# Side-chain swaps in a minibinder against a DUF4304 protein

The target was a DUF4304 domain-containing protein from Chloroflexota, possibly a single domain of it. Its site comprised a glycine-rich loop, a strand surface with both hydrophobic and acidic residues, and neighbouring helices and loops.

Target sequence: MKDIPEKIQKHFEFLFQMGFKISDPISRGGLGNWILYIQSNKFNIKVLQDKNEIYLSLAAPRKSNKKISELQFVSLDSVIGYFSKDLTYQNLKNNSGDIDAQMLKLANVLKSNYNNICLFFEKKKYTLIKEEFEVFLEARRKHFLSPYGYKSKKK

Starting 67-residue binder: SKPDKLMKKILKQLDRYIEEAKGNPRVQRKLKSYKRRIQKHKKKYGSFTQEDVNMAQAKVDHIAENN

Folding the sequences together gives this model.
């Protein structure tokens, strides 16, 4: 249990080599197992475990004096889906296995998409695309919540 | 408190998603189950922390994107 920062440093080592840092300490709430934040000047990462699932969410670099926990995080899959023009992109749909296997897979996804994620969150670009991204997020949620709304037949 | 107000917004978001998911019973059940988990937490502890809000927002987003 208390080995979570060590697991994060191991699986996401490439981020720490690029200057990302764990924002201390691990937070616990009653609605999940733990949250860990990883910060940088490129983008921020929220790692959350709830039961047997690991979730990654991303946020733009913070402005001074704002706590990392107060940033607006969006899912990793939604960001990748946006710049890949794939409304239904899902990495986690194919993810099976324990927590270590999930972390390994997510780290590989982050590594493969690192440059595109940095570009997505670049200050000038992010400001310009933010409204379009919000429209994408809403369409994405509607698709996953009500798939019959996109493929329904009469009756 | 600020986290309590934010959680009220998340609960409204959940209610909207539950209604939208009427044609998707598996996802609707997951959303309803998590709403009950939030309600039980409030009954047990009386309030929410910012960490509770962050966990709930991530879980709600996940259910809505990974059915």
């Amino acid at each position: 249990m208390k080995d979570i920062p060590e697991k994060i440093q191991k699986h996401f080592e490439f981020l720490f080599q690029m200057g990302f840092k764990i924002s201390d300490p691990i937070s616990r709430g009653g609605l999940g197992n733990w949250i860990l934040y990883i910060q940088s000047n490129k983008f921020n990462i929220k790692v959350l475990q709830d039961k047997n699932e690991i979730y990654l969410s991303l946020a733009a670099p913070r402005k001074s004096n704002k706590k990392i926990s107060e940033l607006q995080f969006v899912s990793l899959d939604s960001v990748i889906g946006y710049f890949s023009k794939d409304l239904t992109y899902q990495n986690l749909k194919n993810n099976s296995g324990d927590i270590d296997a999930q972390m390994l897979k997510l780290a590989n996804v982050l590594k493969s998409n690192y440059n595109n994620i940095c570009l997505f969150f670049e200050k000038k670009k992010y400001t310009l695309i933010k409204e379009e991204f919000e429209v994408f997020l809403e369409a994405r949620r509607k698709h996953f919540l009500s798939p019959y709304g996109y493929k329904s037949k009469k009756k | 408190s600020k986290p309590d107000k934010l959680m009220k917004k998340i609960l409204k978001q959940l209610d909207r998603y539950i209604e939208e998911a009427k044609g998707n019973p598996r996802v609707q059940r997951k959303l309803k189950s998590y709403k009950r988990r939030i309600q039980k937490h409030k009954k047990k502890y009386g309030s929410f922390t910012q960490e509770d809000v962050n966990m709930a927002q991530a879980k709600v987003d996940h259910i809505a994107e990974n059915n």

All structures and binding outcomes were computer predictions, not measurements. Each candidate was compared with its parent, the best design up to that point, and its swaps were kept only where stated. Residues belong to the binder unless labelled as the target's.

## The strand surface and glycine-rich loop

The candidate combining A21M, V27A and H62I ranked far below the starting design. M21 packed against target L145, but A27 left the interface, and E20 and N24 lost contacts with that leucine. I62 still lay against target Y55, which lost its hydrogen bond from K59. Either region could have contributed.

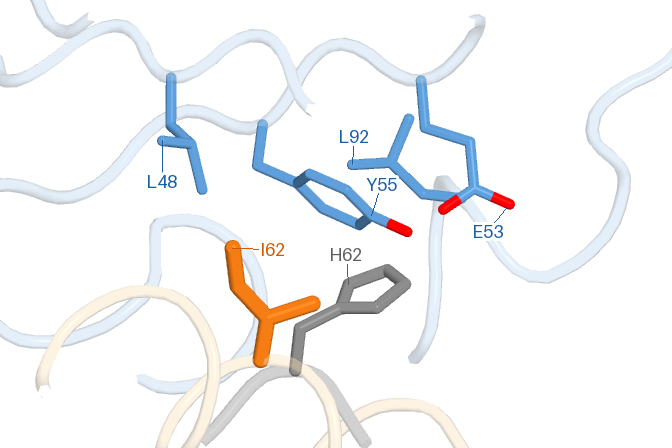
H62I is shown with the old side chain in gray, the new one in orange, and target L48, E53, Y55 and L92 in blue. In every panel, a dashed line is a polar contact in that particular model; a bond that most other predictions lack is treated as absent in the text.

Y17L with D52E left the ranking essentially unchanged. L17 gave up a hydrogen bond to target R141 and most of its packing. The longer E52 exchanged a hydrogen bond to the target G30 backbone for a salt bridge with target R28, possibly compensating.

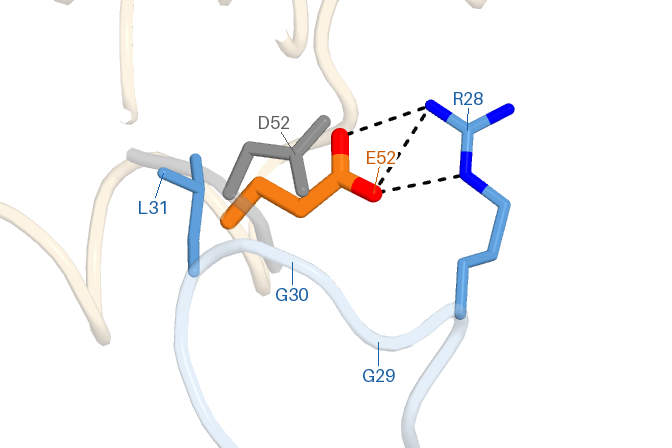
D52E beside target R28, G29, G30 and L31.

M7I, M55F and D61R together gave a predicted gain. In helix 3, F55 kept methionine's contacts, including target L31, W34, I35 and L48, and added target N33, suggesting that the ring filled this largely nonpolar pocket better. I7 and R61 only grazed the target, while E65 gained a salt bridge with target R141. No swap was isolated, and all three passed into the new parent.

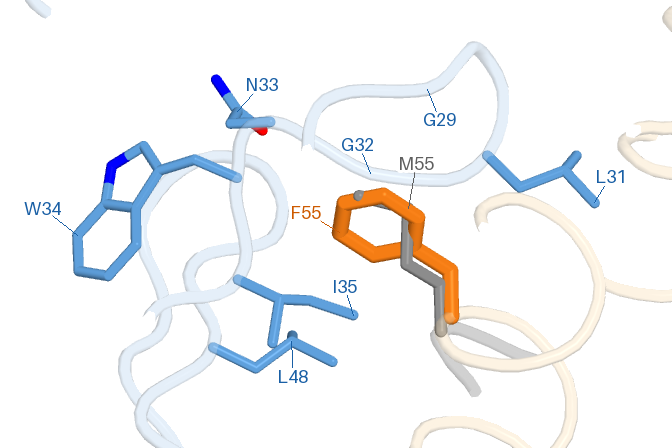
M55F among target L31, G32, N33, W34, I35 and L48.

A large predicted loss followed N24M, F48T and F55I. The shorter, branched I55 reached only target L31, I35 and L48. Loop residue 48 stopped covering target L31, and M24 lost a hydrogen bond to the target F144 backbone. Reduced hydrophobic burial was a plausible cause.

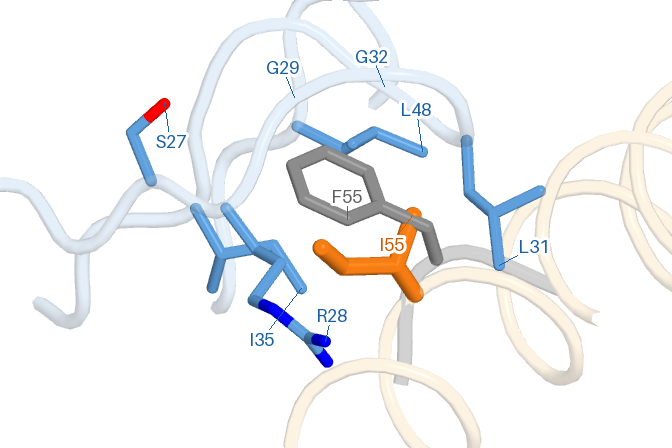
F55I near target R28, G29, L31, I35 and L48.

Y17I, D52I, K59W and A64Y ranked far lower. W59 hydrogen-bonded to target D50 but, being uncharged, could not replace lysine's salt bridges with target D50 and E53. I17 and I52 lost hydrogen bonds to target R141 and G30, respectively, and Y64 touched target R141 but not L145. The binder also shifted on the target, obscuring individual effects.

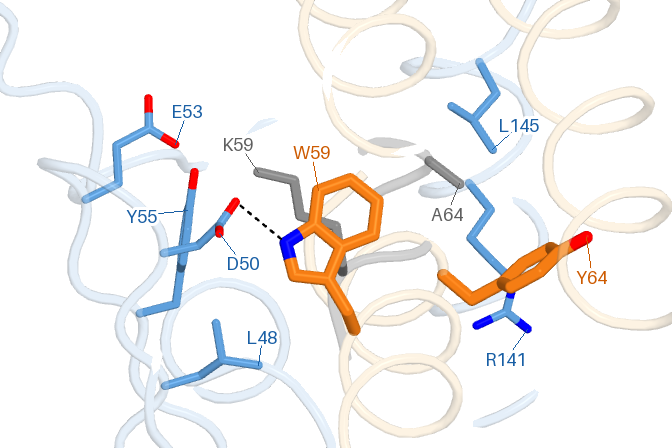
K59W and A64Y with target D50, E53, Y55, R141 and L145.

I7M, R37M and F48V produced a predicted loss. In helix 2, M37 kept its packing on target L31 and removed a like-charge approach to target K51, but forfeited the salt bridge with target D50. V48 no longer reached target L31, while position 7 stayed marginal. The lost contacts apparently outweighed any relief of repulsion.

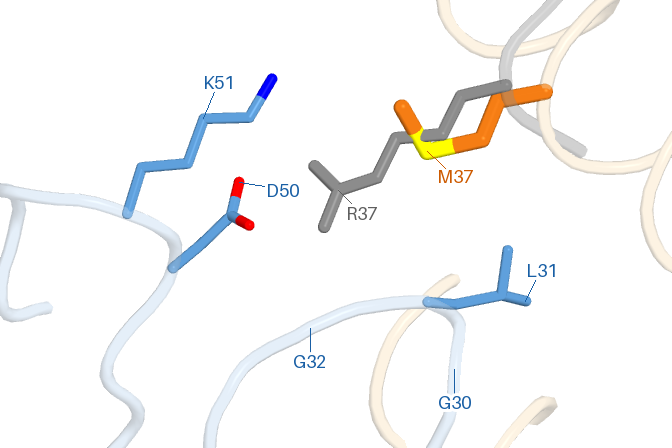
R37M near target L31, D50 and K51.

## Helix 3 and the C-terminal loop

With F48Y, R61K and N67D, the candidate ranked about level with the parent. Y48 loosened contact with target L31, K61 hydrogen-bonded to the target F73 backbone, and position 67 remained peripheral. Preserving a ring at 48 and a positive charge at 61 may have limited the effect.

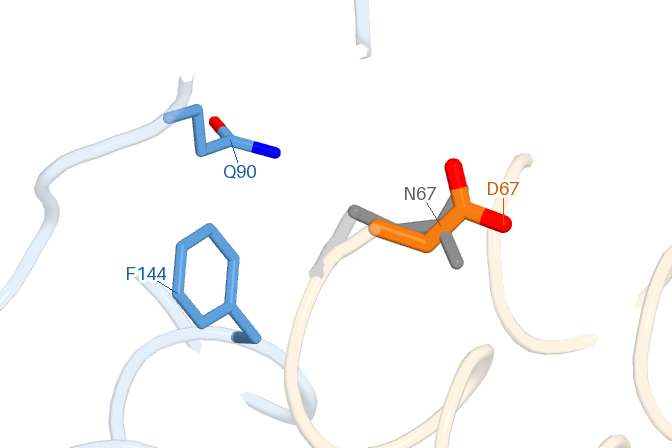
N67D beside target Q90 and F144.

The pair V27K and N66Y ranked higher. N66 had hydrogen-bonded to target Q90 and R140. Tyrosine instead packed against target S75, D77 and Q90 and bonded to the target D77 backbone. Because K27, like valine, only brushed target F144 and L145, the broad ring at 66 was the likelier contributor, although it was not tested alone. Both swaps were carried forward.

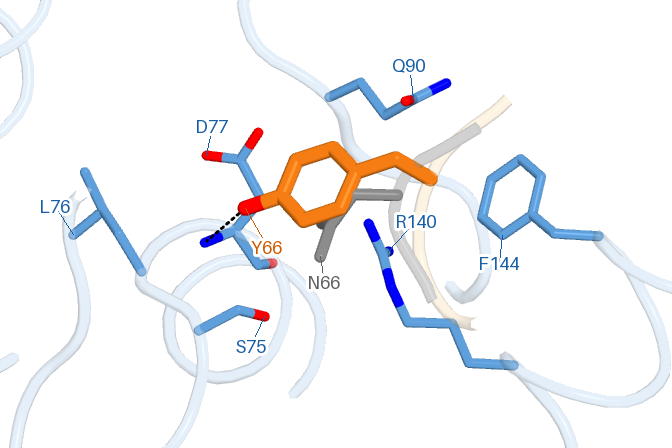
N66Y with target S75, D77, Q90 and R140.

F55R and Y66T brought a large predicted loss. R55 hydrogen-bonded to target S27 and R28 but lost packing on target L31, N33 and W34, while T66 retained only target Q90. The polar bonds seemed a poor exchange for two aromatic surfaces.

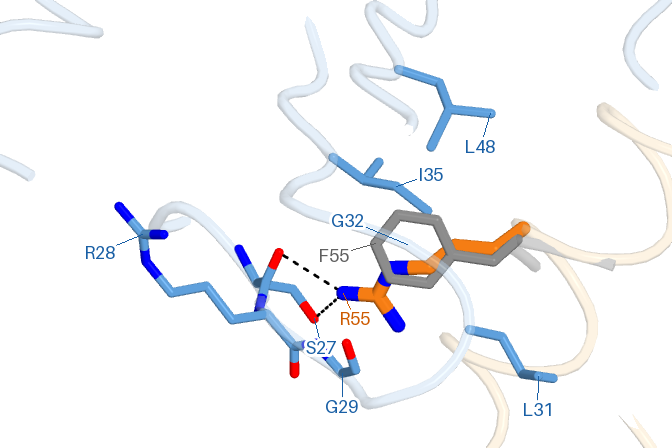
F55R among target S27, R28, L31, I35 and L48.

The candidate carrying K27A, N54A, R61D and Y66S ranked lower. A54 lost the hydrogen bond to target Y37, D61 lost arginine's contacts with target F73 and V74, and S66 scarcely reached the target. Position 27 remained marginal. The decline probably reflected thinner contact along helix 3 and the following loop.

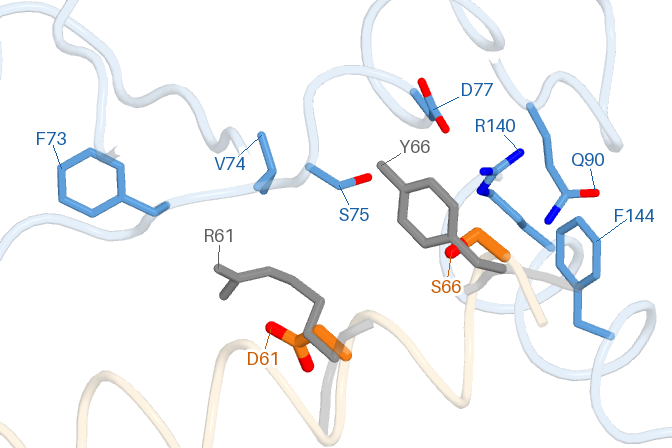
Y66S and R61D near target F73, V74, S75, D77 and Q90.

Combining F55Q, R61E, Y66F and N67R placed the candidate far below the parent. Q55 no longer reached target N33 or W34, and E61 traded target F73 and V74 for a salt bridge with target R141. F66 preserved ring packing but, lacking a hydroxyl, lost the bond to target D77. R67 lost packing on target F144, so every swap had removed a potentially useful contact.

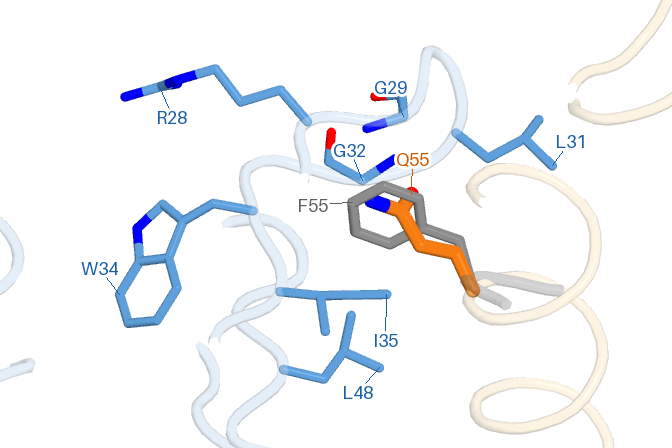
F55Q with target G29, L31, W34, I35 and L48.

Binder swaps L31Y and R61G led to a predicted loss. Y31 gained packing on target L145, but G61 left target F73 and V74 without their arginine partner. Glycine's flexibility may also have made helix 3 less stable.

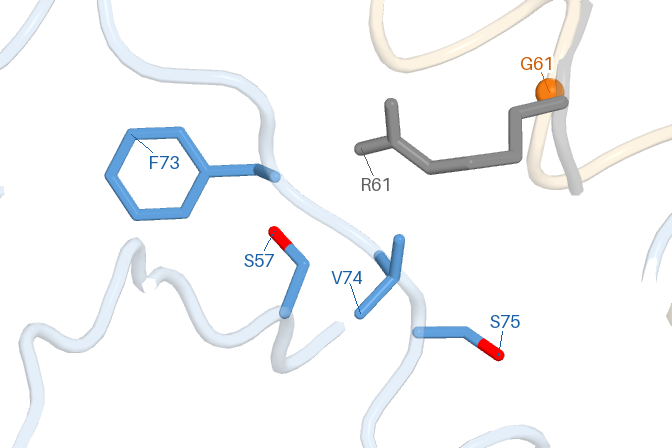
R61G beside target S57, F73, V74 and S75.

## The target's helical flank

N24V, H41R, A64L and E65P ranked lower. P65 gave up hydrogen bonds to target S75, S78 and R140 and the salt bridge with target R141, and proline may have distorted the helix end. L64 lost target L145, and V24 exchanged hydrogen bonds to the target backbone for packing on target P147. R41 packed much as histidine had.

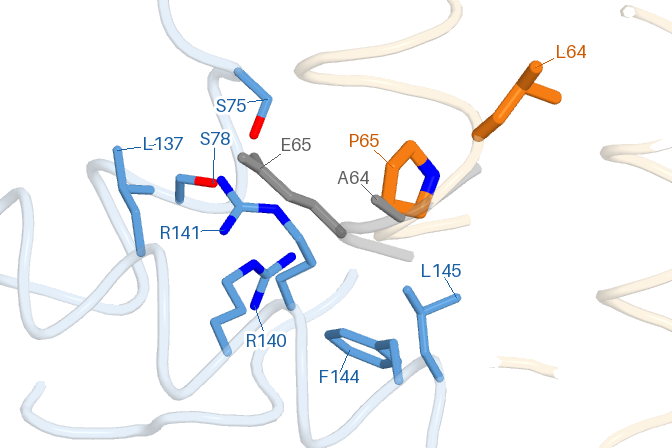
E65P and A64L with target S75, S78, R140, R141 and L145.

## The loop pocket and adjoining strands

For K27F, E51H and F55L, the predicted loss was large. H51 made extensive new contacts, including hydrogen bonds to target S27 and N33, and F27 packed on target L145. L55, however, touched only target L48 and D50. The additions apparently could not offset its withdrawal from the glycine-rich loop.

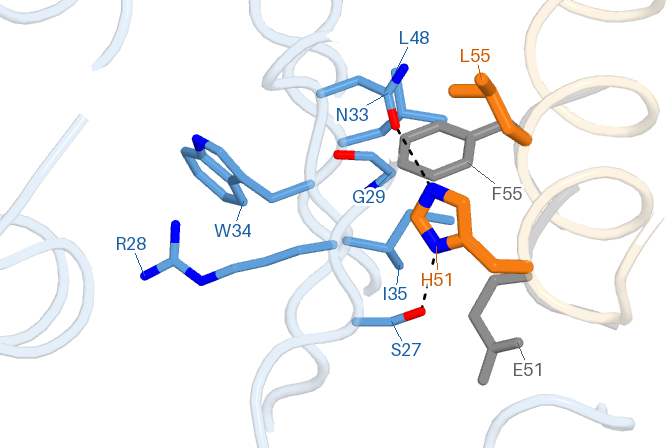
F55L and E51H near target S27, G29, N33, W34, I35 and L48.

D52T, A58Q and R61F also ranked far lower. Q58 gained hydrogen bonds to target K46 and S57, but T52 lost packing on target L31 and F61 made no lasting contact. F55 also lost target G29 and W34, suggesting that nearby swaps had disturbed its fit.

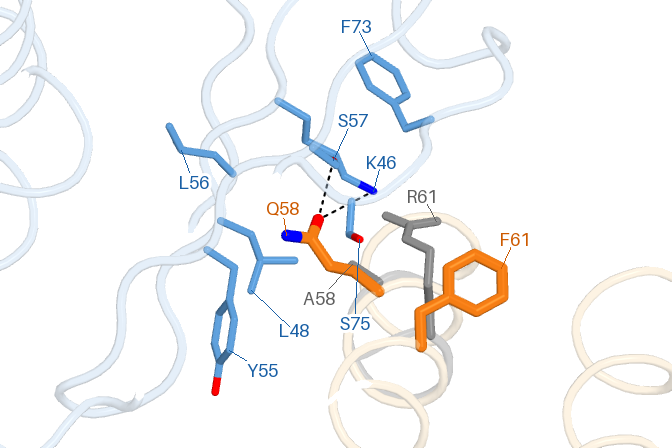
A58Q and R61F with target K46, L48, S57 and F73.

A predicted gain came with T49V, N54G, A58S and H62R. V49 reached target R28, and S58 hydrogen-bonded to target K46 and packed on target Y55. R62 kept contact with that tyrosine and added a salt bridge with target E53, a plausible match for the acidic strand surface. G54 lost the bond to target Y37 but kept its backbone bond to target K46. Their separate contributions were unresolved, and all four entered the parent.

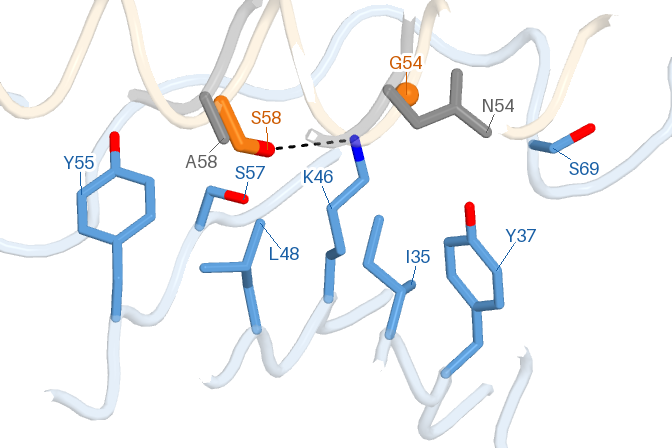
N54G and A58S near target Y37, K46, L48 and Y55.

E20V, A21L, F55R and R62Y ranked far below that parent. V20 and L21 found packing on target Y148, but Y62 lost the salt bridge with target E53. R55 bonded to the target I26 backbone while losing target G32, N33 and W34, again consistent with a pocket better suited to a ring than to a charge.

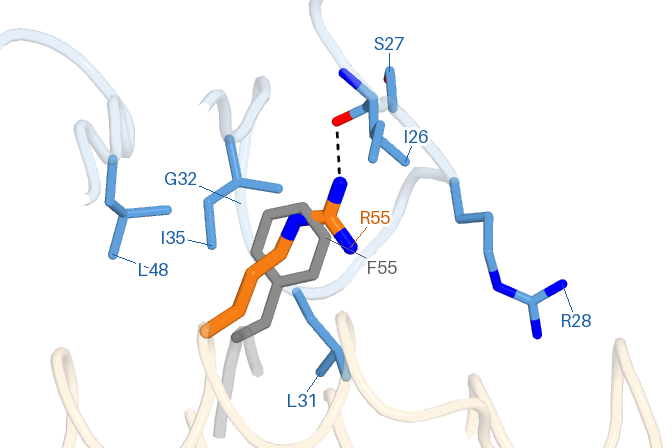
F55R among target I26, L31, G32, I35 and L48.

## The whole interface

The best design carried M7I, V27K, T49V, N54G, M55F, A58S, D61R, H62R and N66Y. It ranked far higher than the start, and its interface was modelled with confidence.

Final sequence: SKPDKLIKKILKQLDRYIEEAKGNPRKQRKLKSYKRRIQKHKKKYGSFVQEDVGFAQSKVRRIAEYN

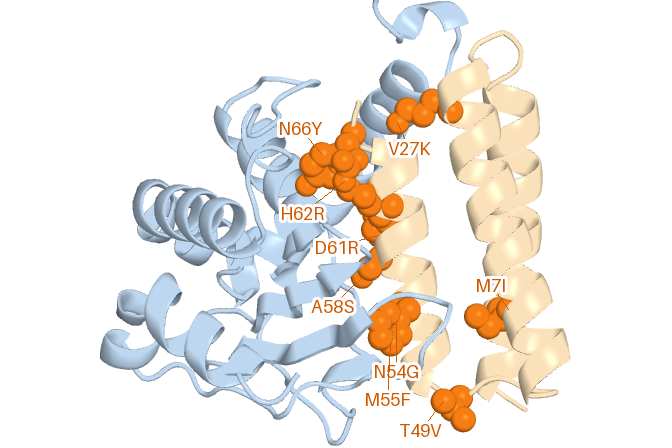
The final complex, with the target in pale blue, the binder in pale orange and side chains that differ from the start as orange spheres.

Because swaps always came in groups, preferences at single positions were inferred. The predictions most consistently favored phenylalanine at 55, between target L31, W34, I35 and L48. Every candidate replacing it with isoleucine, leucine, glutamine or arginine ranked far lower. Beside it, Y34, R37, I38, H41 and D52 surrounded target L31.

The predictions also favored positive side chains at 37, 59 and 62, facing target D50 and E53, and a small residue at 58. Toward the C terminus, they favored arginine or lysine at 61 near the target F73 backbone, glutamate at 65 beside target S75, S78 and R141, and tyrosine at 66 against target D77 and Q90. They argued against removing these charges, shrinking the rings at 48 or 66, placing proline at 65, or gaining hydrogen bonds at the expense of packing at 55.